# Substitutions in a minibinder against a DUF2200 domain-containing protein

A loop cysteine stands out in the mostly helical binding site of the target, a DUF2200 domain-containing protein. The site also includes a methionine, histidines and several lysines. Nothing here comes from a measurement: structures and outcomes alike are computed.

Target sequence: MNKATNHNERIRTMTFASVYPHYVAKIEKKGRTKAELHQVITWLTGYDEADILRHIRENSTFETFFAEATLNPNASLITGVICGYRVEEIEDPLTQQVRYLDKLVDELAKGRKMEKILRAS

Starting minibinder, 85 residues: SMAEKLKLALKVAKKVAEKHPDIVEVYPFPFGSDDDDELAAELVDKDGKPYYFFYDMETKEVIFNEEFKEYREEVRKYLKEELNQ

A model of the two together, with the target as the first chain:
Amino acid sequence: MNKATNHNERIRTMTFASVYPHYVAKIEKKGRTKAELHQVITWLTGYDEADILRHIRENSTFETFFAEATLNPNASLITGVICGYRVEEIEDPLTQQVRYLDKLVDELAKGRKMEKILRAS
Amino acid sequence: SMAEKLKLALKVAKKVAEKHPDIVEVYPFPFGSDDDDELAAELVDKDGKPYYFFYDMETKEVIFNEEFKEYREEVRKYLKEELNQ
């Protein structure tokens, strides 16, 4: 078993709530807002505010979080490097979905315009 | 580099585990982009319970899940030592 497989297993059991405060801190230090973070999450997953808060409250794993989501069909337009990998080349579907979210949060933190972050075909 | 961040995160996690025999596994958790100053690790105790920390190297803030707070000061100490703070 290689390191990529072990990494995928770690991501599967990690909870959205454990990462959410990190996302908030990352974007707020760059002048973005929690509302913008939620806008990105909504675009990617179809979740409204109540859904986002529910997954936090329930300690949903990323597996559950993305299994219940309606992934935006334009998610496949998300490309580039995040966490040492090109996102479009990630083979494990759940890992790729988590890295889609990571990439969008990184773009928020880097000051990219929302209309560029929320991919339109 | 991501490789350097993973090595640092793992090194800190191992130092915490040396002081806490109930921690039986440590894993680096690569998080953020290649040009971010962020790193993360996971520690797992003998009951399989995970503890996560996230560290922002720019602001020098450590973010923990709630269960991790009892190890918080040791993580901060070891990060300072490894970063020559």

Residues belong to the binder unless identified as the target's.

1. With S33R and E58W, computed binding goes down from the starting design. Loop residue Ser33 originally hydrogen-bonds to target Lys110, and Glu58, in another loop, forms salt bridges with target Lys29 and Lys30. The variant cannot be placed reliably. Adding positive charge and removing negative charge near lysines may both contribute.

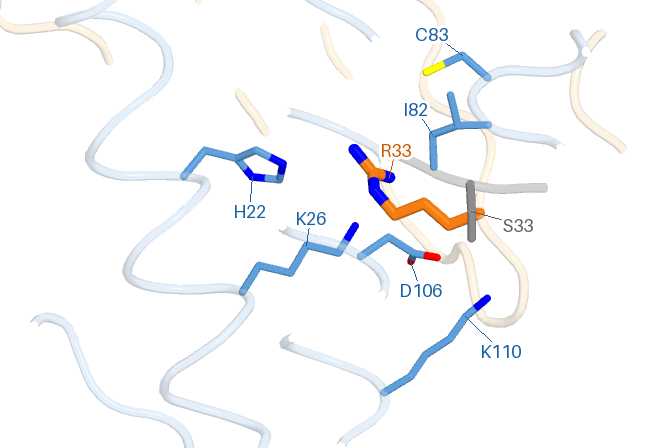
S33R, with the old side chain gray, the new one orange, and target residues including Cys83, Asp106 and Lys110 blue. Only one of the repeated predictions is pictured each time, with dashes for its possible hydrogen bonds; the text counts only contacts that most of the models share.

2. F29I with D34L leaves computed binding about the same. Loop residue Phe29 packs against target His7, Ile11 and Met14, whereas isoleucine only grazes that methionine. Position 34 stays marginal, and Ser33 and Asp35 lose their links to target Lys110. These contacts appear dispensable here, and the starting design is kept.

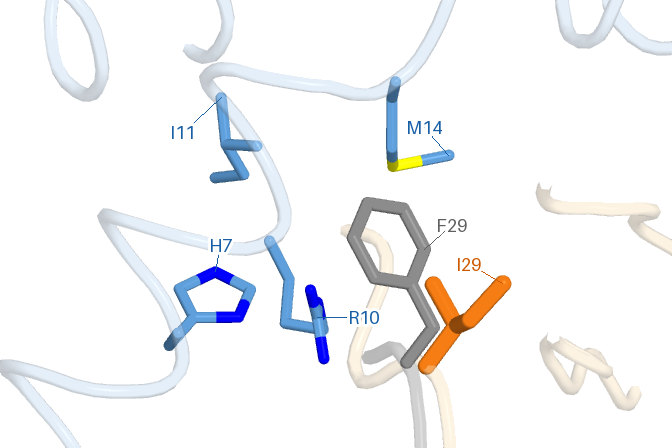
F29I beside target His7, Arg10, Ile11 and Met14.

3. F29L and F68Q together send computed binding up. Leu29 keeps only the packing against target Met14, and Phe31 shifts toward that methionine from target His22 and Tyr23. Loop position 68 has no stable target contact before or after. The contacts do not clearly explain the gain, but this variant becomes the best design so far.

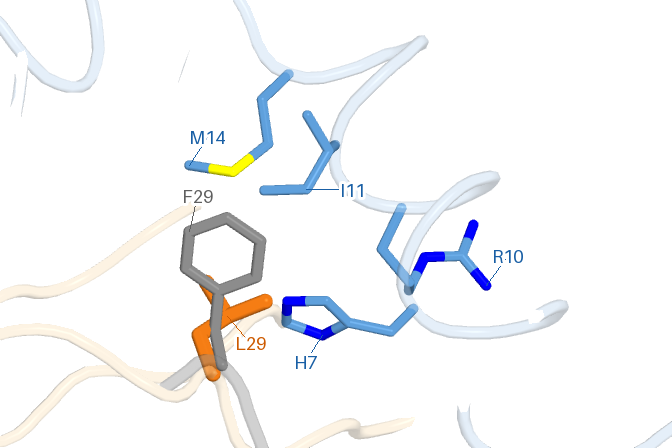
F29L near target His7, Arg10, Ile11 and Met14.

4. When G32Q joins F54Y, computed binding goes down sharply. Loop residue Gly32 normally makes a backbone-to-backbone hydrogen bond with target Cys83, while Phe54 on strand 3 rests against target Val19 and His22. No dependable binding arrangement emerges. A side chain at 32 may crowd the loop, or the added hydroxyl may be poorly accommodated.

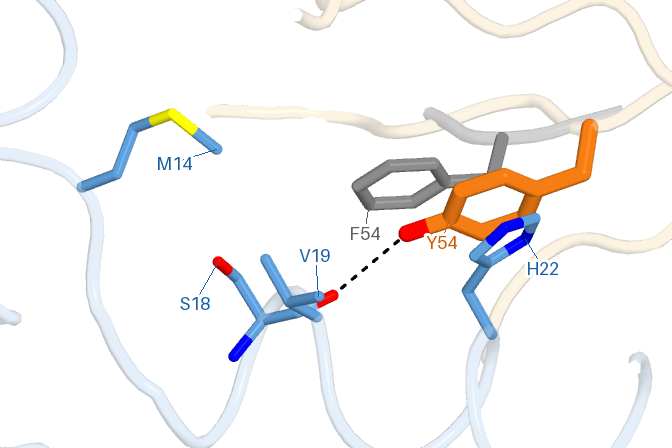
F54Y with target Met14, Ser18, Val19 and His22.

5. D37G alone makes computed binding go up, and it is carried forward. Neither residue at this loop position contacts the target steadily. Met2 gains packing against target Gly84, while Asp35 and Asp36 lose salt bridges to target Lys110 and Lys26, respectively. The benefit is probably indirect, perhaps from a freer backbone or less crowded negative charge.

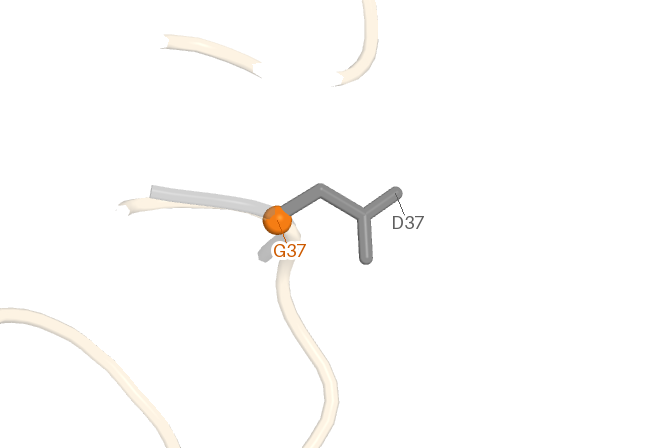
D37G, with no target residue close enough to be drawn.

6. For P30Y, S33H and E58D, computed binding goes down. Tyr30 and Asp58 preserve their predecessors' contacts, but His33 trades hydrogen bonds with target Asp106 and Lys110 for one with target Lys26 and packing against target Ile82 and Asp102. Gly32 loses its backbone bond to target Cys83, a plausible cost.

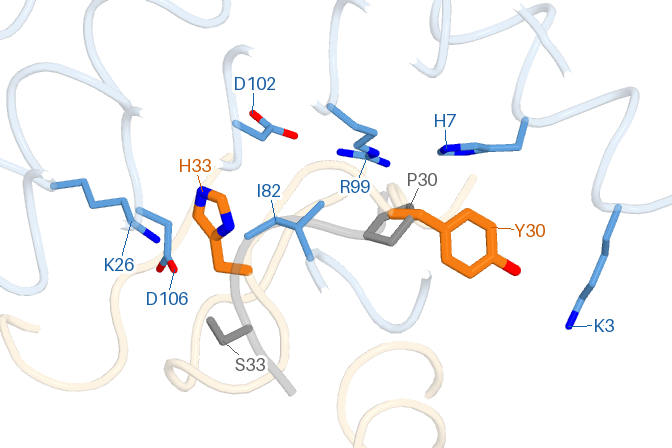
S33H and P30Y among target residues including His7, Lys26, Ile82, Arg99 and Asp102.

7. Combining S33I, E38D and E58R drives computed binding far down, with no reliable placement. Isoleucine cannot make the side-chain hydrogen bonds of Ser33. Aspartate shortens Glu38 on strand 2, which reaches target His22 and Lys26, and Arg58 reverses the charge facing target Lys29. Any of these could contribute.

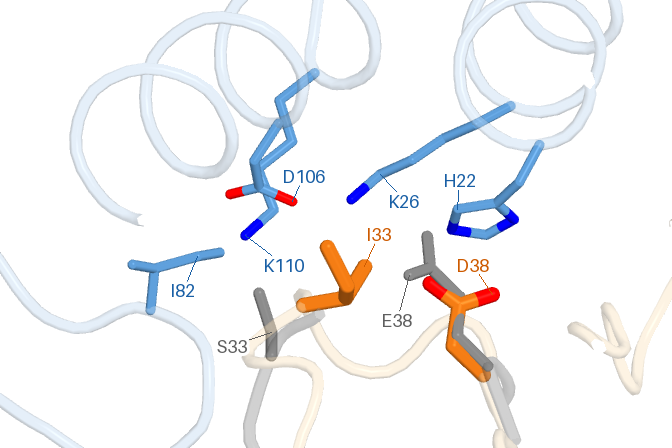
S33I and E38D, laid onto the earlier design's pose, near target His22, Lys26, Asp106 and Lys110.

8. F31Y, E42D and E61K take computed binding steeply down. Loop position 31 moves from target Met14 and Val19 to target His22 and Cys83, and Pro30 loses its backbone hydrogen bond to target Arg99. Asp42 on strand 2 keeps the salt bridge to target Arg10 but loses the packing. Lys61 on strand 4 makes no steady contact, though its charge may suit this lysine-rich site poorly.

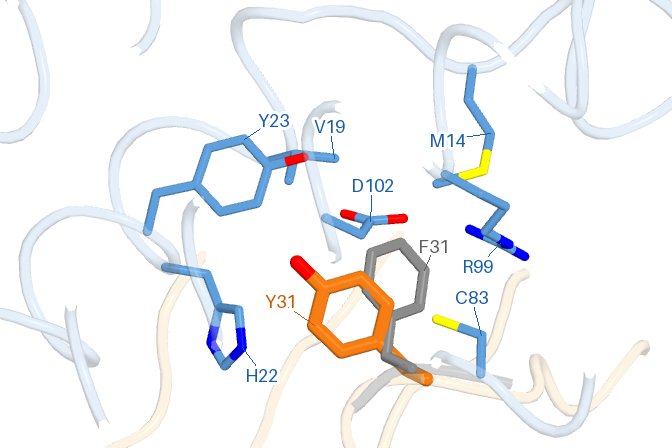
F31Y among target residues including Met14, Val19, His22 and Cys83.

9. With F31Q alone, computed binding is essentially unchanged, and the substitution is not kept. Glutamine lies against target His22 instead of target Met14 and Val19. Pro30 again loses its bond to target Arg99, and Glu42 its packing against target Arg10, so those losses alone are unlikely to explain variant 8.

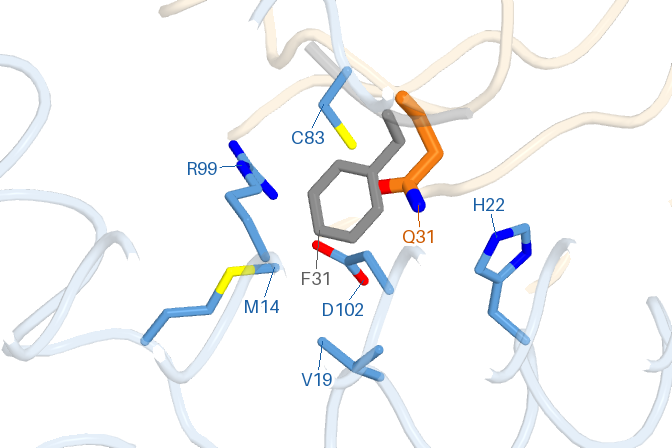
F31Q near target Met14, Val19, His22 and Arg99.

10. Under D34Y and Y52F, computed binding goes down. Phe52 on strand 3 covers target Met14 and Ser18 as tyrosine does, while Tyr34 finds no steady partner. Gly32 and Ser33 lose their hydrogen bonds to target Cys83 and Lys110. This suggests a disturbed loop, although the missing hydroxyl at 52 may also matter.

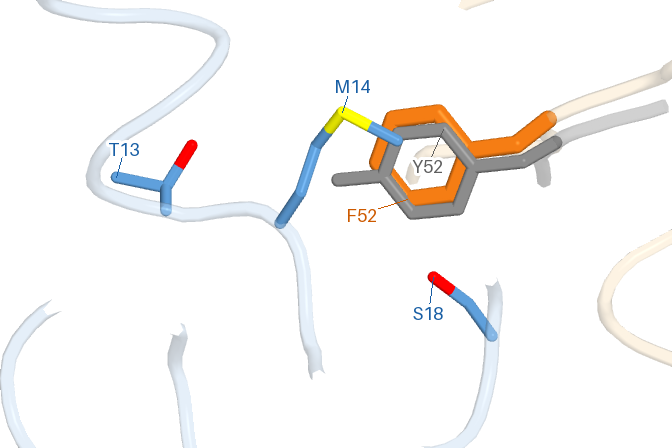
Y52F beside target Thr13, Met14 and Ser18.

11. Pairing F31Q with P50K moves computed binding up, giving a new best design so far. Gln31 again meets target His22, and Lys50 on strand 3 hydrogen-bonds to target Thr13, where proline has no stable contact. Since F31Q alone is neutral, the comparison points to P50K in this background.

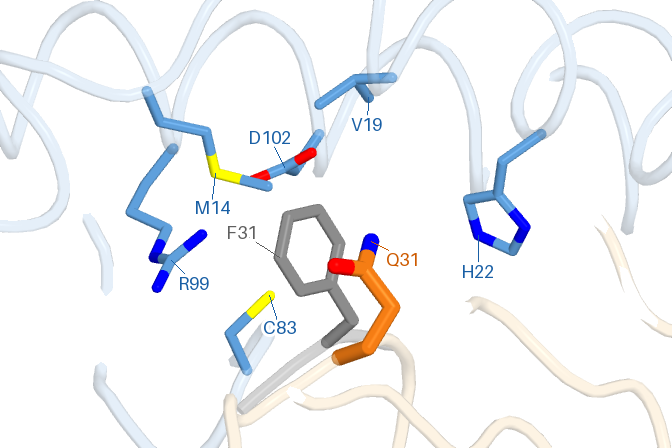
F31Q with target residues including Met14, Val19, His22 and Asp102.

12. With Q31Y, E38V and F54D, computed binding goes far down, and the complex cannot be modelled confidently. Each replaced residue packs against target His22, and Phe54 also covers target Met14 and Val19. Putting a carboxylate on that largely nonpolar patch is a likely penalty, though it is not tested separately.

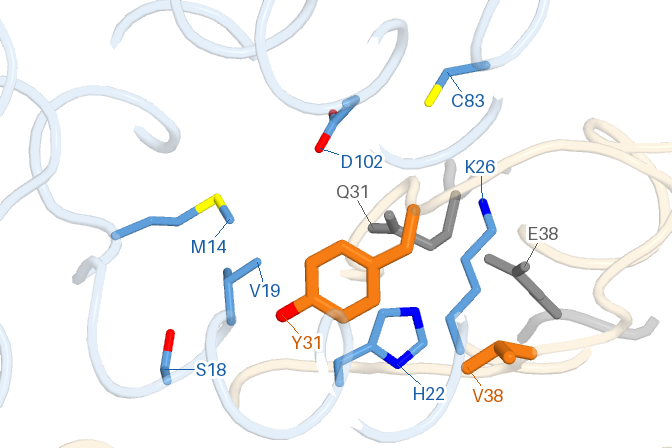
Q31Y and E38V near target Met14, Val19, His22 and Lys26.

13. G32Y, T59Q and N65S push computed binding down heavily, leaving the binder's position uncertain. Beforehand, Gly32 bonds to the target Cys83 backbone, while loop residues Thr59 and Asn65 respectively lean on target Lys29 and brush target Ser18. As in variant 4, replacing glycine may obstruct a close backbone approach.

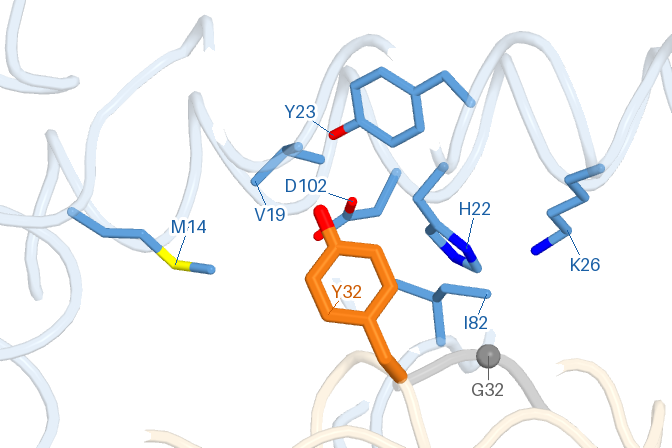
G32Y, laid onto the earlier design's pose, near target His22, Tyr23, Ile82 and Asp102.

14. After Y27F and K50P, computed binding stays about level, and neither is adopted. Phe27 on strand 1 packs against target Arg10 as tyrosine does. Pro50 gives up the hydrogen bond to target Thr13, while Gln31 gains one to target Asp102. Either something compensates, or Lys50 matters less than variant 11 suggests.

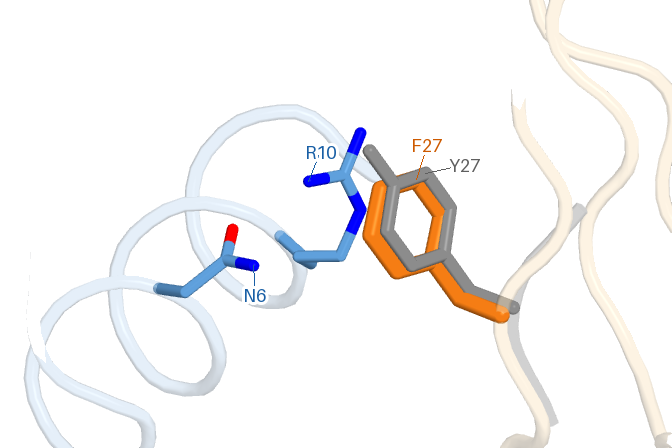
Y27F beside target Asn6 and Arg10.

15. N65A by itself brings computed binding down. Asparagine only skims target Ser18, and alanine lightly touches target Ala17, Ser18 and Pro21. Such faint contacts do not explain the loss, although asparagine may help shape the binder's loop.

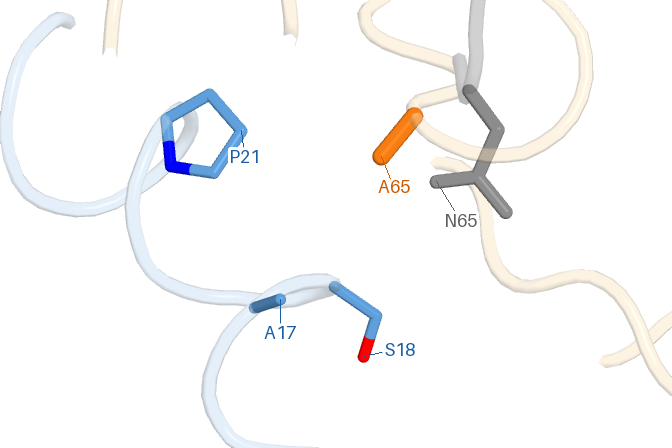
N65A with target Ala17, Ser18 and Pro21.

16. With L8I, E38I and E67N, computed binding goes up, and all three are carried forward. Ile38 keeps the packing against target His22 but gives up glutamate's hydrogen bond to it and the salt bridge to target Lys26. Elsewhere, Gln31 gains a hydrogen bond to target Asp102, and Asp35 regains its salt bridge to target Lys110. Positions 8, in helix 1, and 67, in a loop, lack steady target contacts, so E38I is a plausible but unproven source of the gain.

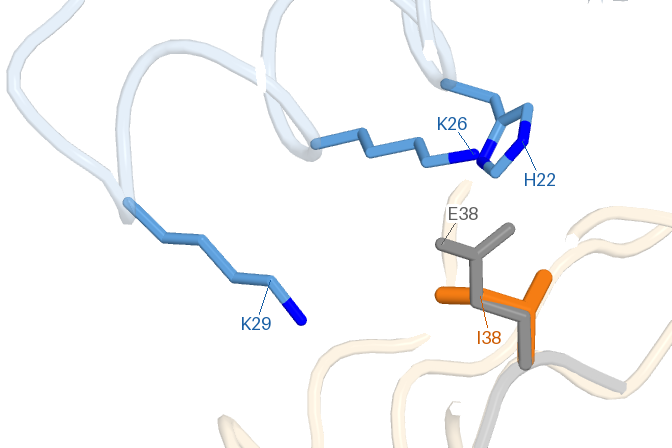
E38I near target His22, Lys26 and Lys29.

17. E58Y on its own sends computed binding sharply down. Glu58 forms salt bridges with target Lys29 and Lys30, whereas tyrosine holds no stable contact. Lost charge pairing is the likely reason, consistent with the declines in variants carrying tryptophan or arginine here.

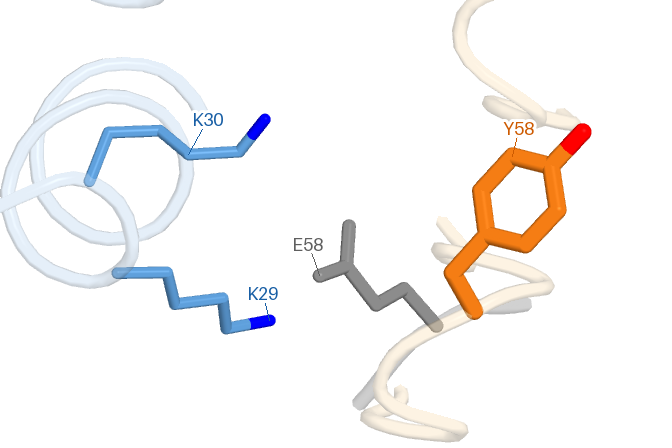
E58Y beside target Lys29 and Lys30.

The best design overall is variant 16, with computed binding far above the start. It carries L8I, F29L, F31Q, D37G, E38I, P50K, E67N and F68Q.

Final sequence: SMAEKLKIALKVAKKVAEKHPDIVEVYPLPQGSDDDGILAAELVDKDGKKYYFFYDMETKEVIFNENQKEYREEVRKYLKEELNQ

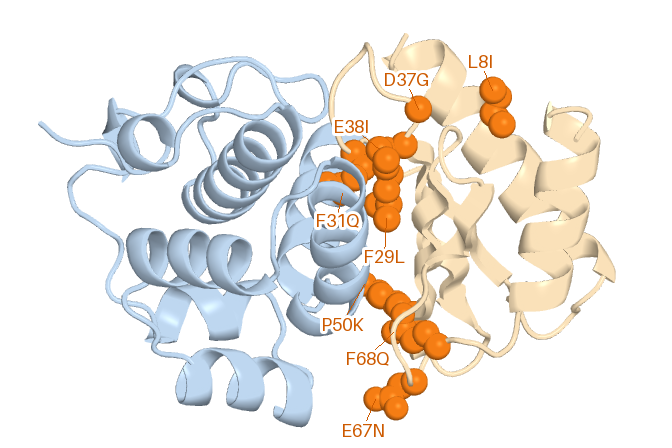
The final complex, with the target pale blue, the binder pale orange and side chains that differ from the start as orange spheres.

The predictions favor a binder that covers target Met14, Val19 and His22 with aromatic or aliphatic side chains, here Tyr52, Phe54, Ile38 and Ile63. They also favor glycine at 32, bonded to the target Cys83 backbone, and a small polar residue at 33 facing target Lys110, although these positions change only alongside others. Position 31 accepts phenylalanine or glutamine.

Around that center, the predictions favor acidic side chains opposite basic ones. The clearest case is Glu58 at target Lys29 and Lys30, accompanied by Asp56 at target Lys29 and Glu42 at target Arg10. Gly37 and Asn65 are preferred for reasons the contacts leave open, and Lys50 may help by reaching target Thr13. The changes to avoid are removing the acid at 58 and, on evidence from combined substitutions, adding bulk at 32 or 33 or polarity at 54.